# Editing an antibody Fv against NAD kinase

The target was NAD kinase (nadK) from Syntrophomonas wolfei subsp. wolfei.

Target sequence (residues unprefixed below): MKIILVNNRFKENTEKKAQEIAGQLSALNVEVIIDNGLDEPYAGTVDFIMVLGGDGTMLRAARRYGQRAIPVLGVNMGTVGFLSNIEINELAEYLPLILREEYSLEARMMLEVAVFQQQSLLTRVFCLNELLLRSNSPRMLSFALEISGQKLEPYRGDGLIVSTTTGSTAYSLSAGGPIADPQLDAFIVTPVASHIINKRPLVVSPEREISLHLLEEREAIIGIDGQIKMDFGAENRVLIKRAPHPLLMVNLKAKPFFTSIDRSLQRQ

Starting Fv (heavy chain H: and light chain L:, each numbered sequentially): VH: EVQLVQSGAEVKKPGASVKVSCKASGYTFTDYAIHWVRQAPGQGLEWIGGINTYTGDTYYRRKFQGRVTMTADTSTSTVYMELSSLRSEDTAVYYCARDEPYYDYLSGYFDYWGQGTLVTVSS VL: DVQVTQSPSSLSASVGDRVTITCRSSQSLVYSEGNTYLSWYLHKPGKAPQLLIYDVSTRFSGVPDRFSGSGSGTDFTLTISSLQPEDFATYYCLQATHFPLTFGQGTKVEIK

Backbone model:
Amino acid sequence: MKIILVNNRFKENTEKKAQEIAGQLSALNVEVIIDNGLDEPYAGTVDFIMVLGGDGTMLRAARRYGQRAIPVLGVNMGTVGFLSNIEINELAEYLPLILREEYSLEARMMLEVAVFQQQSLLTRVFCLNELLLRSNSPRMLSFALEISGQKLEPYRGDGLIVSTTTGSTAYSLSAGGPIADPQLDAFIVTPVASHIINKRPLVVSPEREISLHLLEEREAIIGIDGQIKMDFGAENRVLIKRAPHPLLMVNLKAKPFFTSIDRSLQRQ
Amino acid sequence: EVQLVQSGAEVKKPGASVKVSCKASGYTFTDYAIHWVRQAPGQGLEWIGGINTYTGDTYYRRKFQGRVTMTADTSTSTVYMELSSLRSEDTAVYYCARDEPYYDYLSGYFDYWGQGTLVTVSS
Amino acid sequence: DVQVTQSPSSLSASVGDRVTITCRSSQSLVYSEGNTYLSWYLHKPGKAPQLLIYDVSTRFSGVPDRFSGSGSGTDFTLTISSLQPEDFATYYCLQATHFPLTFGQGTKVEIK
């Protein structure tokens, strides 16, 4: 059995803990690869991914490995989050179940984001929470949104968020978007500080394609999961679709989403 | 307007402790981490550590581990840095600076800084 | 710790001059998905440091376009295309790819 341990570059204690867990797994004849983001993603076949950290660390794992249909377990290292399943002090209790593959999987929709310069593809990235288009100056943006070729009235404001249901509790929520059941597949399109009063958040079928481009020359940025940032100008366009594969999240311990909403959101 | 306002200058004797405050305004306090950076006379900038005000996590440079404590008070939007067992080489201007997190992820750059606090350690 | 070395340590220049400051890291600053956490700061005596450039080449909001950043991997450059009177200061690069965060030693830009 081969496992990837994903951890965070900034937490010295997290790296020490990852080495301890790697040692324990190696004693059980499990091959362990540690991914702190400094090396290229492991390209070989793996059976399981264990994320040691908070929701930000899970997002990086999802972008690197989410299209590979590998089970991913979030292990909380002390921070309340939406994407962890078990606590670090419970790992020993659940390790036998992990090794016997006695767990269920929950599929979480991801975004596929393609950024173009004119007609040329610049990059393609995957996203678990959201794409954010925002101004990179004190000035507002004027931009066009198309949904499956249908042009909406132009937007004017600080930007726009295109979120998964998993991302509904992140930037989208702060911008006035709804909380969505993460078991639903949908896009949530949330304006940021819109000057157009009738621009409400939209809930959109995952079968749609969403396109964004600027209508005026402005300095803007595309943000992906709050962690990847790209310059975005009048010559650029972004196309957003449902990713080919969902993230497969491991469920070992029941985590009732609806009864925990208020507690989890108070930390934001 | 974003502001980080620090407490005033301190004069301390070797072996004492100092606690410097950094009061934030003009933004949602728990949306940003606070780092501490110092500059000794004639020297460059040195990162000491930081605190993620959302998660409560602290990150200390190893040379300060055991002597530094960073805390946050969300009711007053204030971060504190306490440095103990002071030595003459701790004489410096101490700055707080903010960093935009996304959960446990830090952006890794400091967009706004406090005005600085001179701490002088002399016998 | 990752060492970050700036060059030159100091320079003298006149208003209107093109100024180039380099920053070399002892290890690659490339992180997941190509993210490179290198930023540049301006620091005047008695003032707080000011962010100029983050993520190697992105100007912070409100920073004049005479400031530009470039580089990759281990080698980075801050360029001031036409030096202005307010630009005489000490400049620092910062790497945040590796823990602990480390600054370059600084480059003092003085009036000639």
């Amino acid at each position: 059995m081969k496992i990837i341990l994903v951890n965070n570059r900034f937490k010295e204690n997290t790296e020490k803990k990852a080495q301890e867990i790697a040692g324990q797994l190696s004693a059980l004849n499990v091959e362990v690869i540690i991914d702190n983001g400094l090396d290229e993603p492991y390209a070989g076949t793996v059976d399981f991914i264990m994320v040691l950290g908070g929701d930000g660390t899970m997002l990086r794992a999802a972008r690197r490995y989410g299209q590979r249909a590998i089970p991913v377990l979030g292990v909380n290292m002390g921070t309340v989050g939406f994407l962890s399943n078990i606590e670090i002090n419970e790992l020993a209790e659940y390790l036998p179940l992990i090794l016997r593959e006695e767990y269920s999987l929950e599929a979480r929709m991801m975004l596929e984001v393609a950024v173009f310069q004119q007609q040329s593809l610049l990059t393609r990235v995957f996203c678990l929470n959201e794409l954010l288009l925002r101004s990179n100056s004190p000035r507002m943006l004027s931009f066009a949104l198309e949904i499956s070729g249908q042009k909406l009235e132009p937007y004017r404001g600080d930007g726009l968020i295109v979120s998964t249901t998993t991302g509904s509790t992140a930037y989208s929520l702060s911008a006035g978007g709804p909380i969505a059941d993460p078991q639903l597949d949908a896009f949530i399109v949330t304006p940021v500080a819109s000057h157009i009063i009738n621009k409400r958040p939209l809930v959109v079928s995952p079968e749609r394609e969403i396109s964004l481009h600027l209508l005026e020359e402005r300095e803007a940025i595309i943000g992906i999961d709050g962690q990847i940032k790209m310059d975005f100008g009048a010559e650029n366009r972004v196309l957003i679709k449902r990713a080919p594969h969902p993230l497969l999240m491991v469920n070992l311990k029941a985590k009732p989403f609806f009864t925990s909403i208020d507690r989890s959101l108070q930390r934001q | 307007e974003v502001q980080l306002v620090q407490s005033g200058a301190e004069v301390k004797k070797p072996g004492a402790s100092v606690k410097v405050s950094c009061k934030a305004s003009g933004y949602t306090f728990t949306d940003y981490a606070i780092h501490w950076v110092r500059q000794a006379p004639g020297q460059g900038l040195e990162w000491i550590g930081g605190i993620n005000t959302y998660t409560g996590d602290t990150y200390y440079r190893r040379k300060f581990q055991g002597r530094v404590t960073m805390t946050a008070d969300t009711s007053t939007s204030t971060v504190y840095m306490e440095l103990s067992s002071l030595r003459s080489e701790d004489t410096a201007v101490y700055y707080c600076a903010r960093d935009e997190p996304y959960y446990d992820y830090l952006s890794g750059y400091f967009d706004y800084w406090g005005q600085g606090t001179l701490v002088t350690v002399s016998s | 710790d990752v060492q970050v070395t700036q060059s030159p340590s100091s320079l003298s220049a006149s208003v209107g001059d093109r100024v180039t400051i380099t920053c070399r890291s002892s290890q690659s600053l490339v992180y997941s998905e190509g993210n490179t956490y290198l930023s540049w700061y301006l620091h005047k005596p008695g003032k707080a440091p000011q962010l100029l450039i983050y993520d190697v080449s992105t100007r912070f909001s409100g920073v004049p376009d005479r400031f530009s950043g470039s580089g990759s991997g281990t080698d980075f450059t801050l360029t001031i295309s036409s030096l202005q009177p307010e630009d005489f200061a000490t400049y620092y690069c910062l790497q945040a790819t590796h823990f602990p965060l480390t600054f370059g030693q600084g480059t003092k830009v003085e009036i000639k």

Binding was never measured, and every structure and outcome here came from a structure prediction model.

## Candidate 1: L:V30F/L:S32A

In CDR-L1, L:Val30 grazed Leu38, while L:Ser32 lay against Gly37 and Arg60 and hydrogen-bonded to Arg64. Computed binding went down, and the starting design remained the parent sequence.

L:Ala32 kept a backbone hydrogen bond with Gly37 but had no hydroxyl to offer Arg64. L:Phe30 only brushed Leu38 and Glu40, probably too little to compensate.

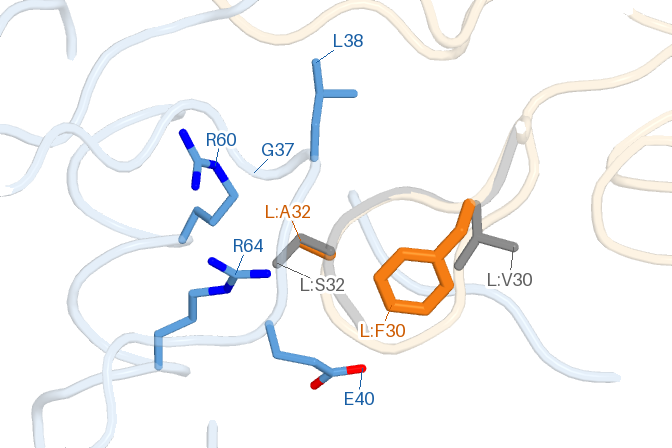
L:S32A and L:V30F near Gly37, Leu38, Arg60 and Arg64, with old side chains gray, new ones orange and target residues blue. Only one of the repeated predictions is pictured each time, with dashes for its possible hydrogen bonds; the text counts only contacts that most of the models share.

## Candidate 2: H:Y54E/H:Y102W

H:Tyr54 in CDR-H2 rested on Arg267. H:Tyr102 in CDR-H3 sat among Leu59, Tyr171, Asp225 and Gly226, hydrogen-bonding to Asn129 and Glu130. The pair was strongly disfavored by the calculation and dropped.

H:Glu54 gained a salt bridge to Arg267, but H:Trp102 lost the tyrosine's partners and lay on Gly56 and Gln227 instead. The bulkier indole, which lacks a hydroxyl, probably fitted that partly polar pocket poorly.

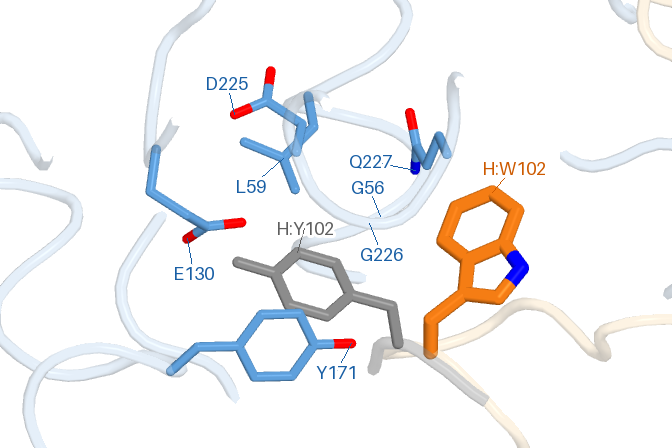
H:Y102W with Gly56, Leu59, Glu130, Tyr171 and Gln227.

## Candidate 3: H:P101S/L:L101R

H:Pro101 in CDR-H3 had no lasting target contact, and L:Leu101 in CDR-L3 pressed against Phe10. The edits were predicted to be slightly beneficial, and both entered the parent sequence.

H:Ser101 skimmed Tyr171 and nearby H:Tyr103 reached Ala170, although neither L:Arg101 nor L:Phe99 now rested on Phe10. Removing the rigid proline may have let CDR-H3 settle enough to outweigh that loss.

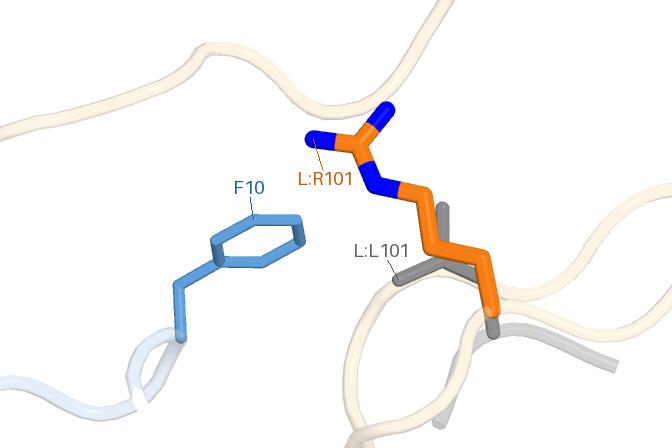
L:L101R beside Phe10.

## Candidate 4: H:H35E

H:His35 in CDR-H1 made no consistent contact with the target. Its replacement was predicted to be neutral and was not kept.

H:Glu35 found no target partner either. Elsewhere, H:Asp31 gained a salt bridge to Arg267 while H:Tyr59 left Phe10 and Lys11, so indirect gains and losses may have cancelled.

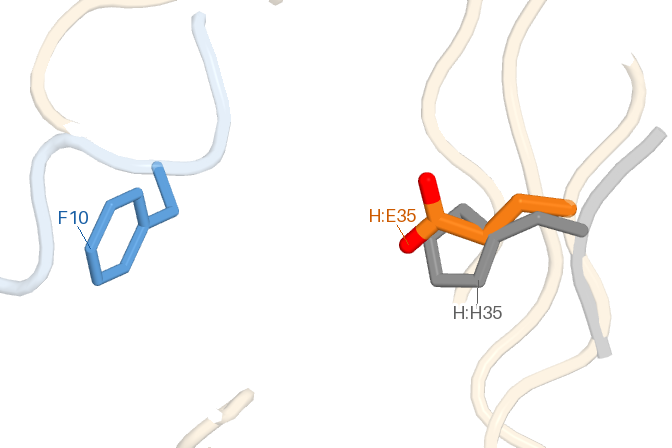
H:H35E with Phe10.

## Candidate 5: H:Y102N/L:Y31H

H:Tyr102 occupied its pocket by Asn129 and Glu130. L:Tyr31 in CDR-L1 nestled among Arg9, Gly37 and Leu38 and hydrogen-bonded to Arg60 and the Asn36 backbone. The modelled interface deteriorated sharply, leaving the parent sequence unchanged.

The antibody could not be placed reliably, so its new contacts were unknown. Both smaller side chains plausibly lacked tyrosine's reach and packing surface, though their effects could not be separated.

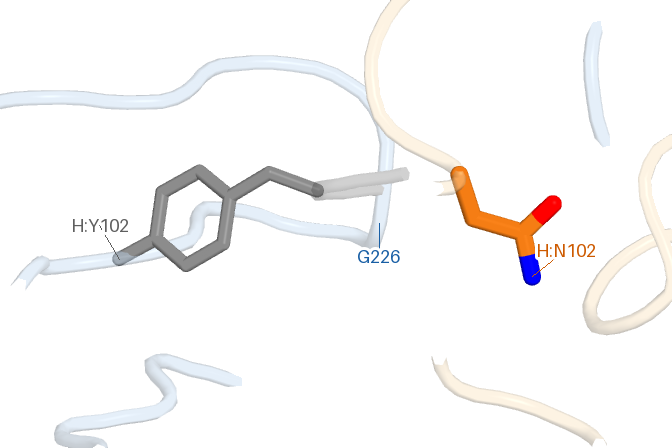
H:Y102N near Gly226, with the old binder laid onto the new pose.

## Candidate 6: H:H35N/L:R101L

Neither H:His35 nor L:Arg101 held on to the target, and the second edit restored the original leucine. Computed binding went up, making this the parent sequence.

L:Leu101 again met Phe10, and H:Asp104 recovered a backbone hydrogen bond to Asn8. A nonpolar partner for the phenyl ring was the likeliest explanation, although H:Asn35, still without a target contact, could have helped indirectly.

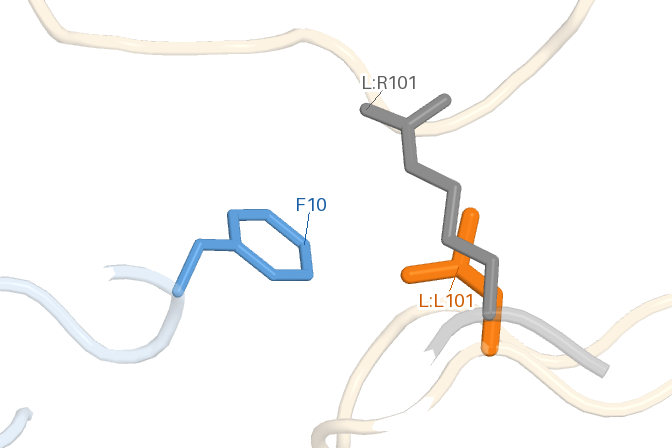
L:R101L next to Phe10.

## Candidate 7: H:Y103F

H:Tyr103 in CDR-H3 leaned on Asp55. Removing its hydroxyl left computed binding about level, and the parent sequence stood.

H:Phe103 kept Asp55 and added Leu59 and Ala170, suitable neighbors for a nonpolar ring. Losses elsewhere, including H:Leu106 against Phe10, may have offset the gain.

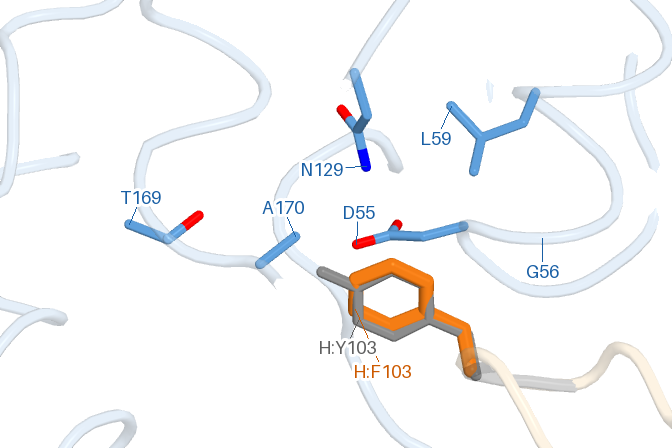
H:Y103F among Asp55, Leu59 and Ala170.

## Candidate 8: H:T30D/H:Y103F/L:T58R

H:Thr30 in CDR-H1 grazed Arg267, H:Tyr103 lay on Asp55, and L:Thr58 in CDR-L2 only just reached Asn136, Ile221 and Asp231. This combination was slightly superior by the score and was carried forward.

L:Arg58 formed a salt bridge with Asp231 and a hydrogen bond to the Lys229 backbone. H:Phe103 again added Leu59 and Ala170, while H:Asp30 stayed peripheral. Since H:Y103F alone had been neutral, the long, positive arginine was a plausible but unproven source of the gain.

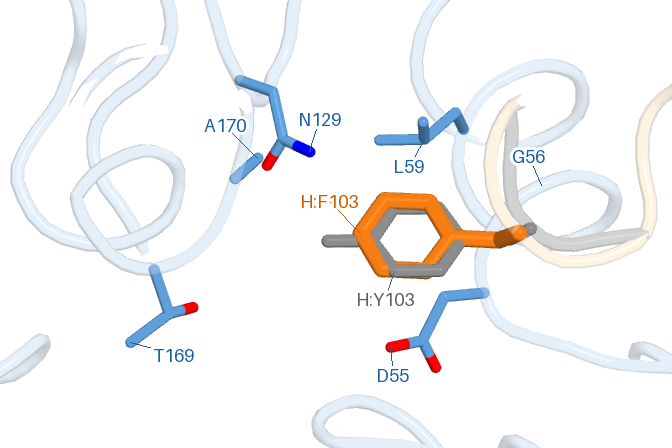
H:Y103F with Asp55, Leu59, Asn129 and Ala170.

## Candidate 9: H:T55I/H:Y102N/H:F103T/H:D104H/L:S32D

H:Thr55 in CDR-H2 touched Thr79, H:Tyr102 and H:Phe103 shared Leu59 and Ala170, and L:Ser32 bonded to Arg64. H:Asp104 in CDR-H3 hydrogen-bonded to Asn8, Thr57 and the backbone of Gly54, Gly56 and Thr57. Computed binding fell steeply, and the set was discarded.

No trustworthy pose emerged. A small carboxylate suits backbone amides at the start of a helix, so losing it along with the neighboring rings probably dismantled the grip of CDR-H3.

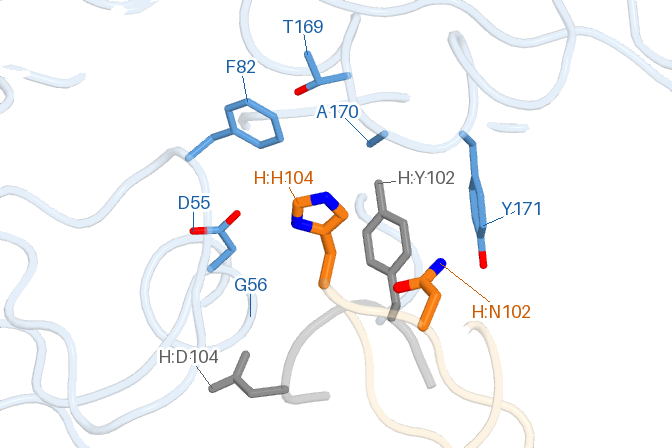
H:D104H and H:Y102N near Asp55, Gly56 and Tyr171, with the old binder laid onto the new pose.

## Candidate 10: H:E100W/H:F103N/H:D104K/L:E33S/L:F99R

In CDR-H3, H:Glu100 brushed Tyr171, H:Phe103 met Asp55, Leu59 and Ala170, and H:Asp104 held the glycine-rich turn. L:Glu33 in CDR-L1 formed a salt bridge with Arg63, and L:Phe99 in CDR-L3 rested on Phe10. The edits were predicted to be severely deleterious, and none was kept.

The placement was too uncertain to assign contacts. Lysine would be a poor partner for the amides that had held H:Asp104, but lost aromatic packing or the lost salt bridge could also have mattered.

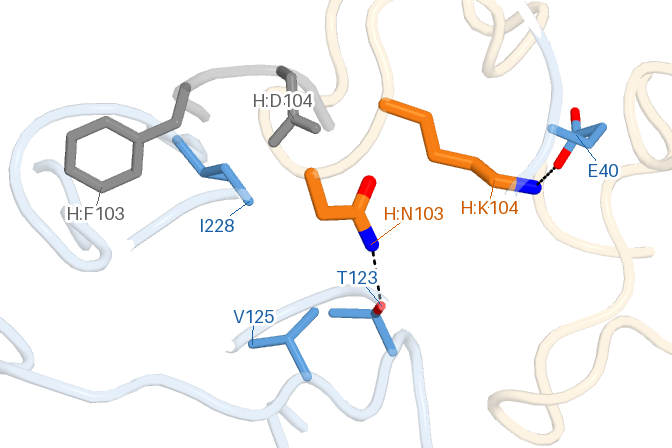
H:D104K and H:F103N with Glu40, Thr123, Val125 and Ile228, the old binder overlaid on the new pose.

## Candidate 11: H:N35H/H:Y109T/L:V30L/L:N35S/L:F60L

H:Asn35 and the CDR-L2 residue L:Phe60 lacked stable target contacts. H:Tyr109 in CDR-H3 skimmed Lys229, L:Val30 grazed Leu38, and L:Asn35 in CDR-L1 hydrogen-bonded to the Gln227 backbone. The modelled interface improved slightly, and all five edits joined the parent sequence.

L:Leu30 and L:Ser35 made only glancing contacts, and the other new residues had no steady ones. The benefit may have been indirect, as H:Tyr59 returned to Phe10 and Lys11 and the L:Thr97 backbone bonded to Arg9.

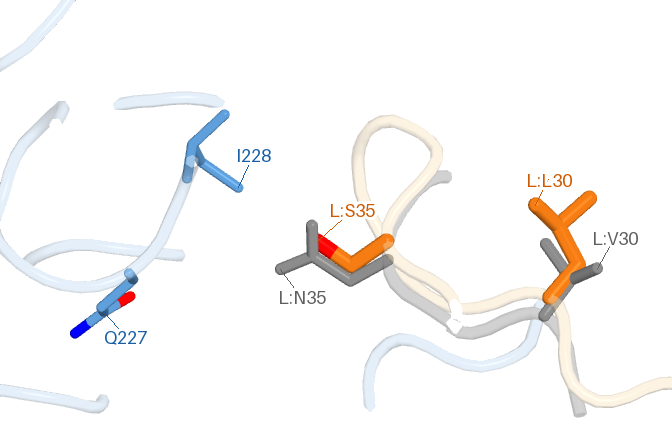
L:N35S and L:V30L with Gln227 and Ile228.

## Candidate 12: H:Y59F/L:L30V

H:Tyr59 in CDR-H2 lay across Phe10 and Lys11, while L:Leu30 lightly touched Leu38. The candidate was inferior by the score and was set aside.

L:Val30 kept a similar light touch, but H:Phe59 drew back from both its partners. The tyrosine hydroxyl may have helped position the ring, although the accompanying edit left this uncertain.

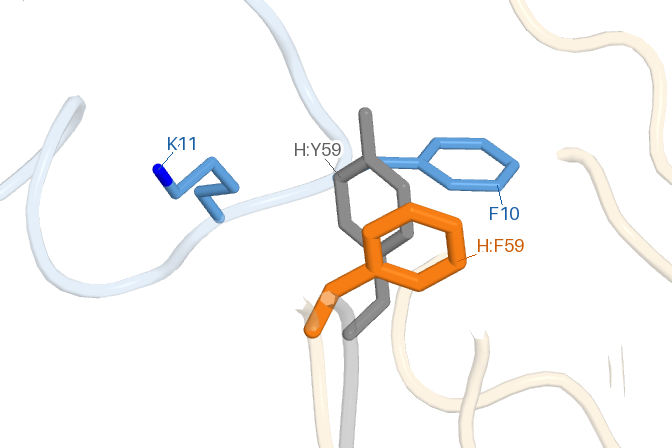
H:Y59F beside Phe10 and Lys11.

## Candidate 13: H:L106M/L:L30V

H:Leu106 in CDR-H3 sat against Phe10 and bonded through its backbone to Arg9, and L:Leu30 brushed Leu38. The calculation neither favored nor disfavored the pair, so the parent sequence stayed.

H:Met106 and L:Val30 preserved those contacts. Methionine, nonpolar and similar in size, apparently stood in for leucine at Phe10.

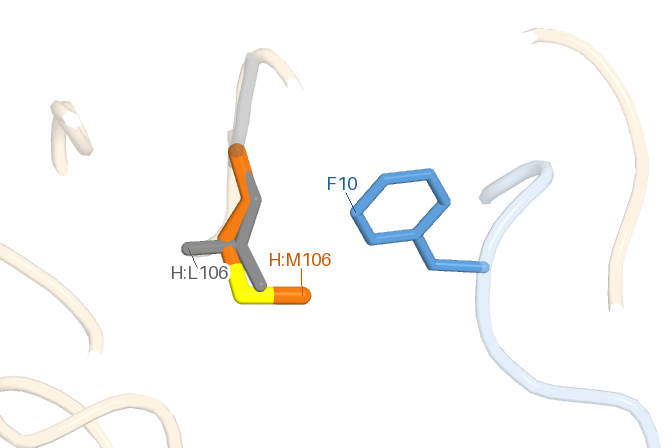
H:L106M against Phe10.

## Candidate 14: L:L30V/L:D55T

L:Leu30 grazed Leu38, and L:Asp55 in CDR-L2 was in marginal contact with Lys229. Computed binding went down by a wide margin, and the edits were rejected.

Neither new residue held a target contact, H:Tyr105 lost its hydrogen bond to Gln227, and H:Tyr102 left Ala170. Because L:L30V had also appeared in a neutral pair, L:D55T was the likelier cause, perhaps through lost charge near Lys229 or altered loop support. The contacts did not explain so large an effect.

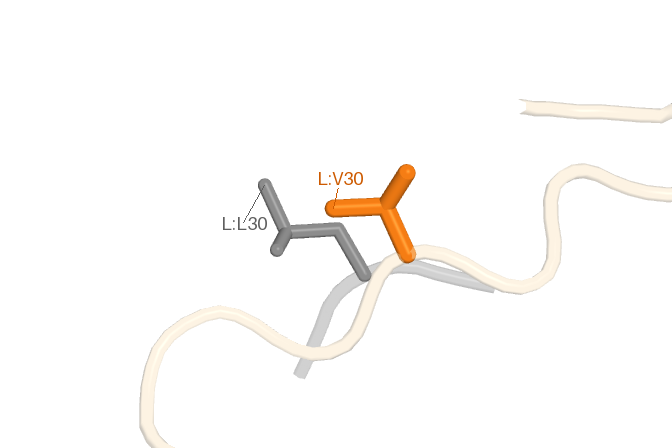
L:L30V, with no target residue close enough to be drawn.

## The final design

Candidate 11 was the overall best, with computed binding far above the start. It carried H:T30D/H:P101S/H:Y103F/H:Y109T and L:V30L/L:N35S/L:T58R/L:F60L, while H:His35 and L:Leu101 had returned to their starting identities.

Final sequence: VH: EVQLVQSGAEVKKPGASVKVSCKASGYTFDDYAIHWVRQAPGQGLEWIGGINTYTGDTYYRRKFQGRVTMTADTSTSTVYMELSSLRSEDTAVYYCARDESYFDYLSGTFDYWGQGTLVTVSS VL: DVQVTQSPSSLSASVGDRVTITCRSSQSLLYSEGSTYLSWYLHKPGKAPQLLIYDVSRRLSGVPDRFSGSGSGTDFTLTISSLQPEDFATYYCLQATHFPLTFGQGTKVEIK

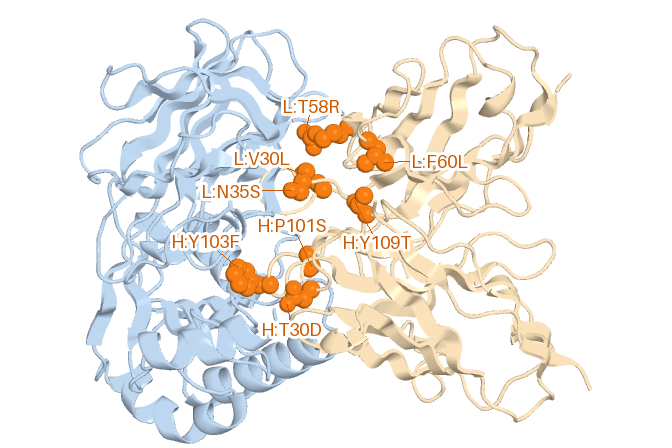
The final complex, with the target pale blue, the binder pale orange and side chains that differ from the start as orange spheres.

## What this target wants from a binder

The predictions favored keeping the core of CDR-H3: H:Tyr102, with a ring for packing and a hydroxyl for Asn129 and Glu130, and a small acidic H:Asp104 at the glycine-rich turn. Between them, tyrosine and phenylalanine served about equally. In CDR-L1, favored designs met the target's Arg60, Arg64 and Arg63 with aromatic L:Tyr31, hydroxyl-bearing L:Ser32 and acidic L:Glu33.

Around Phe10, the calculation preferred aromatic or nonpolar side chains: H:Tyr59, L:Phe99, L:Leu101 and leucine or methionine at H:106. At the edge, it favored designs with complementary charges, L:Arg58 facing Asp231 and L:Asp55 near Lys229.

The changes to avoid, by these predictions, were resizing the central tyrosines, replacing H:Asp104 or L:Asp55, and removing the hydroxyl of L:Ser32 or H:Tyr59. All were tested in combinations, so the share of each position remained an inference.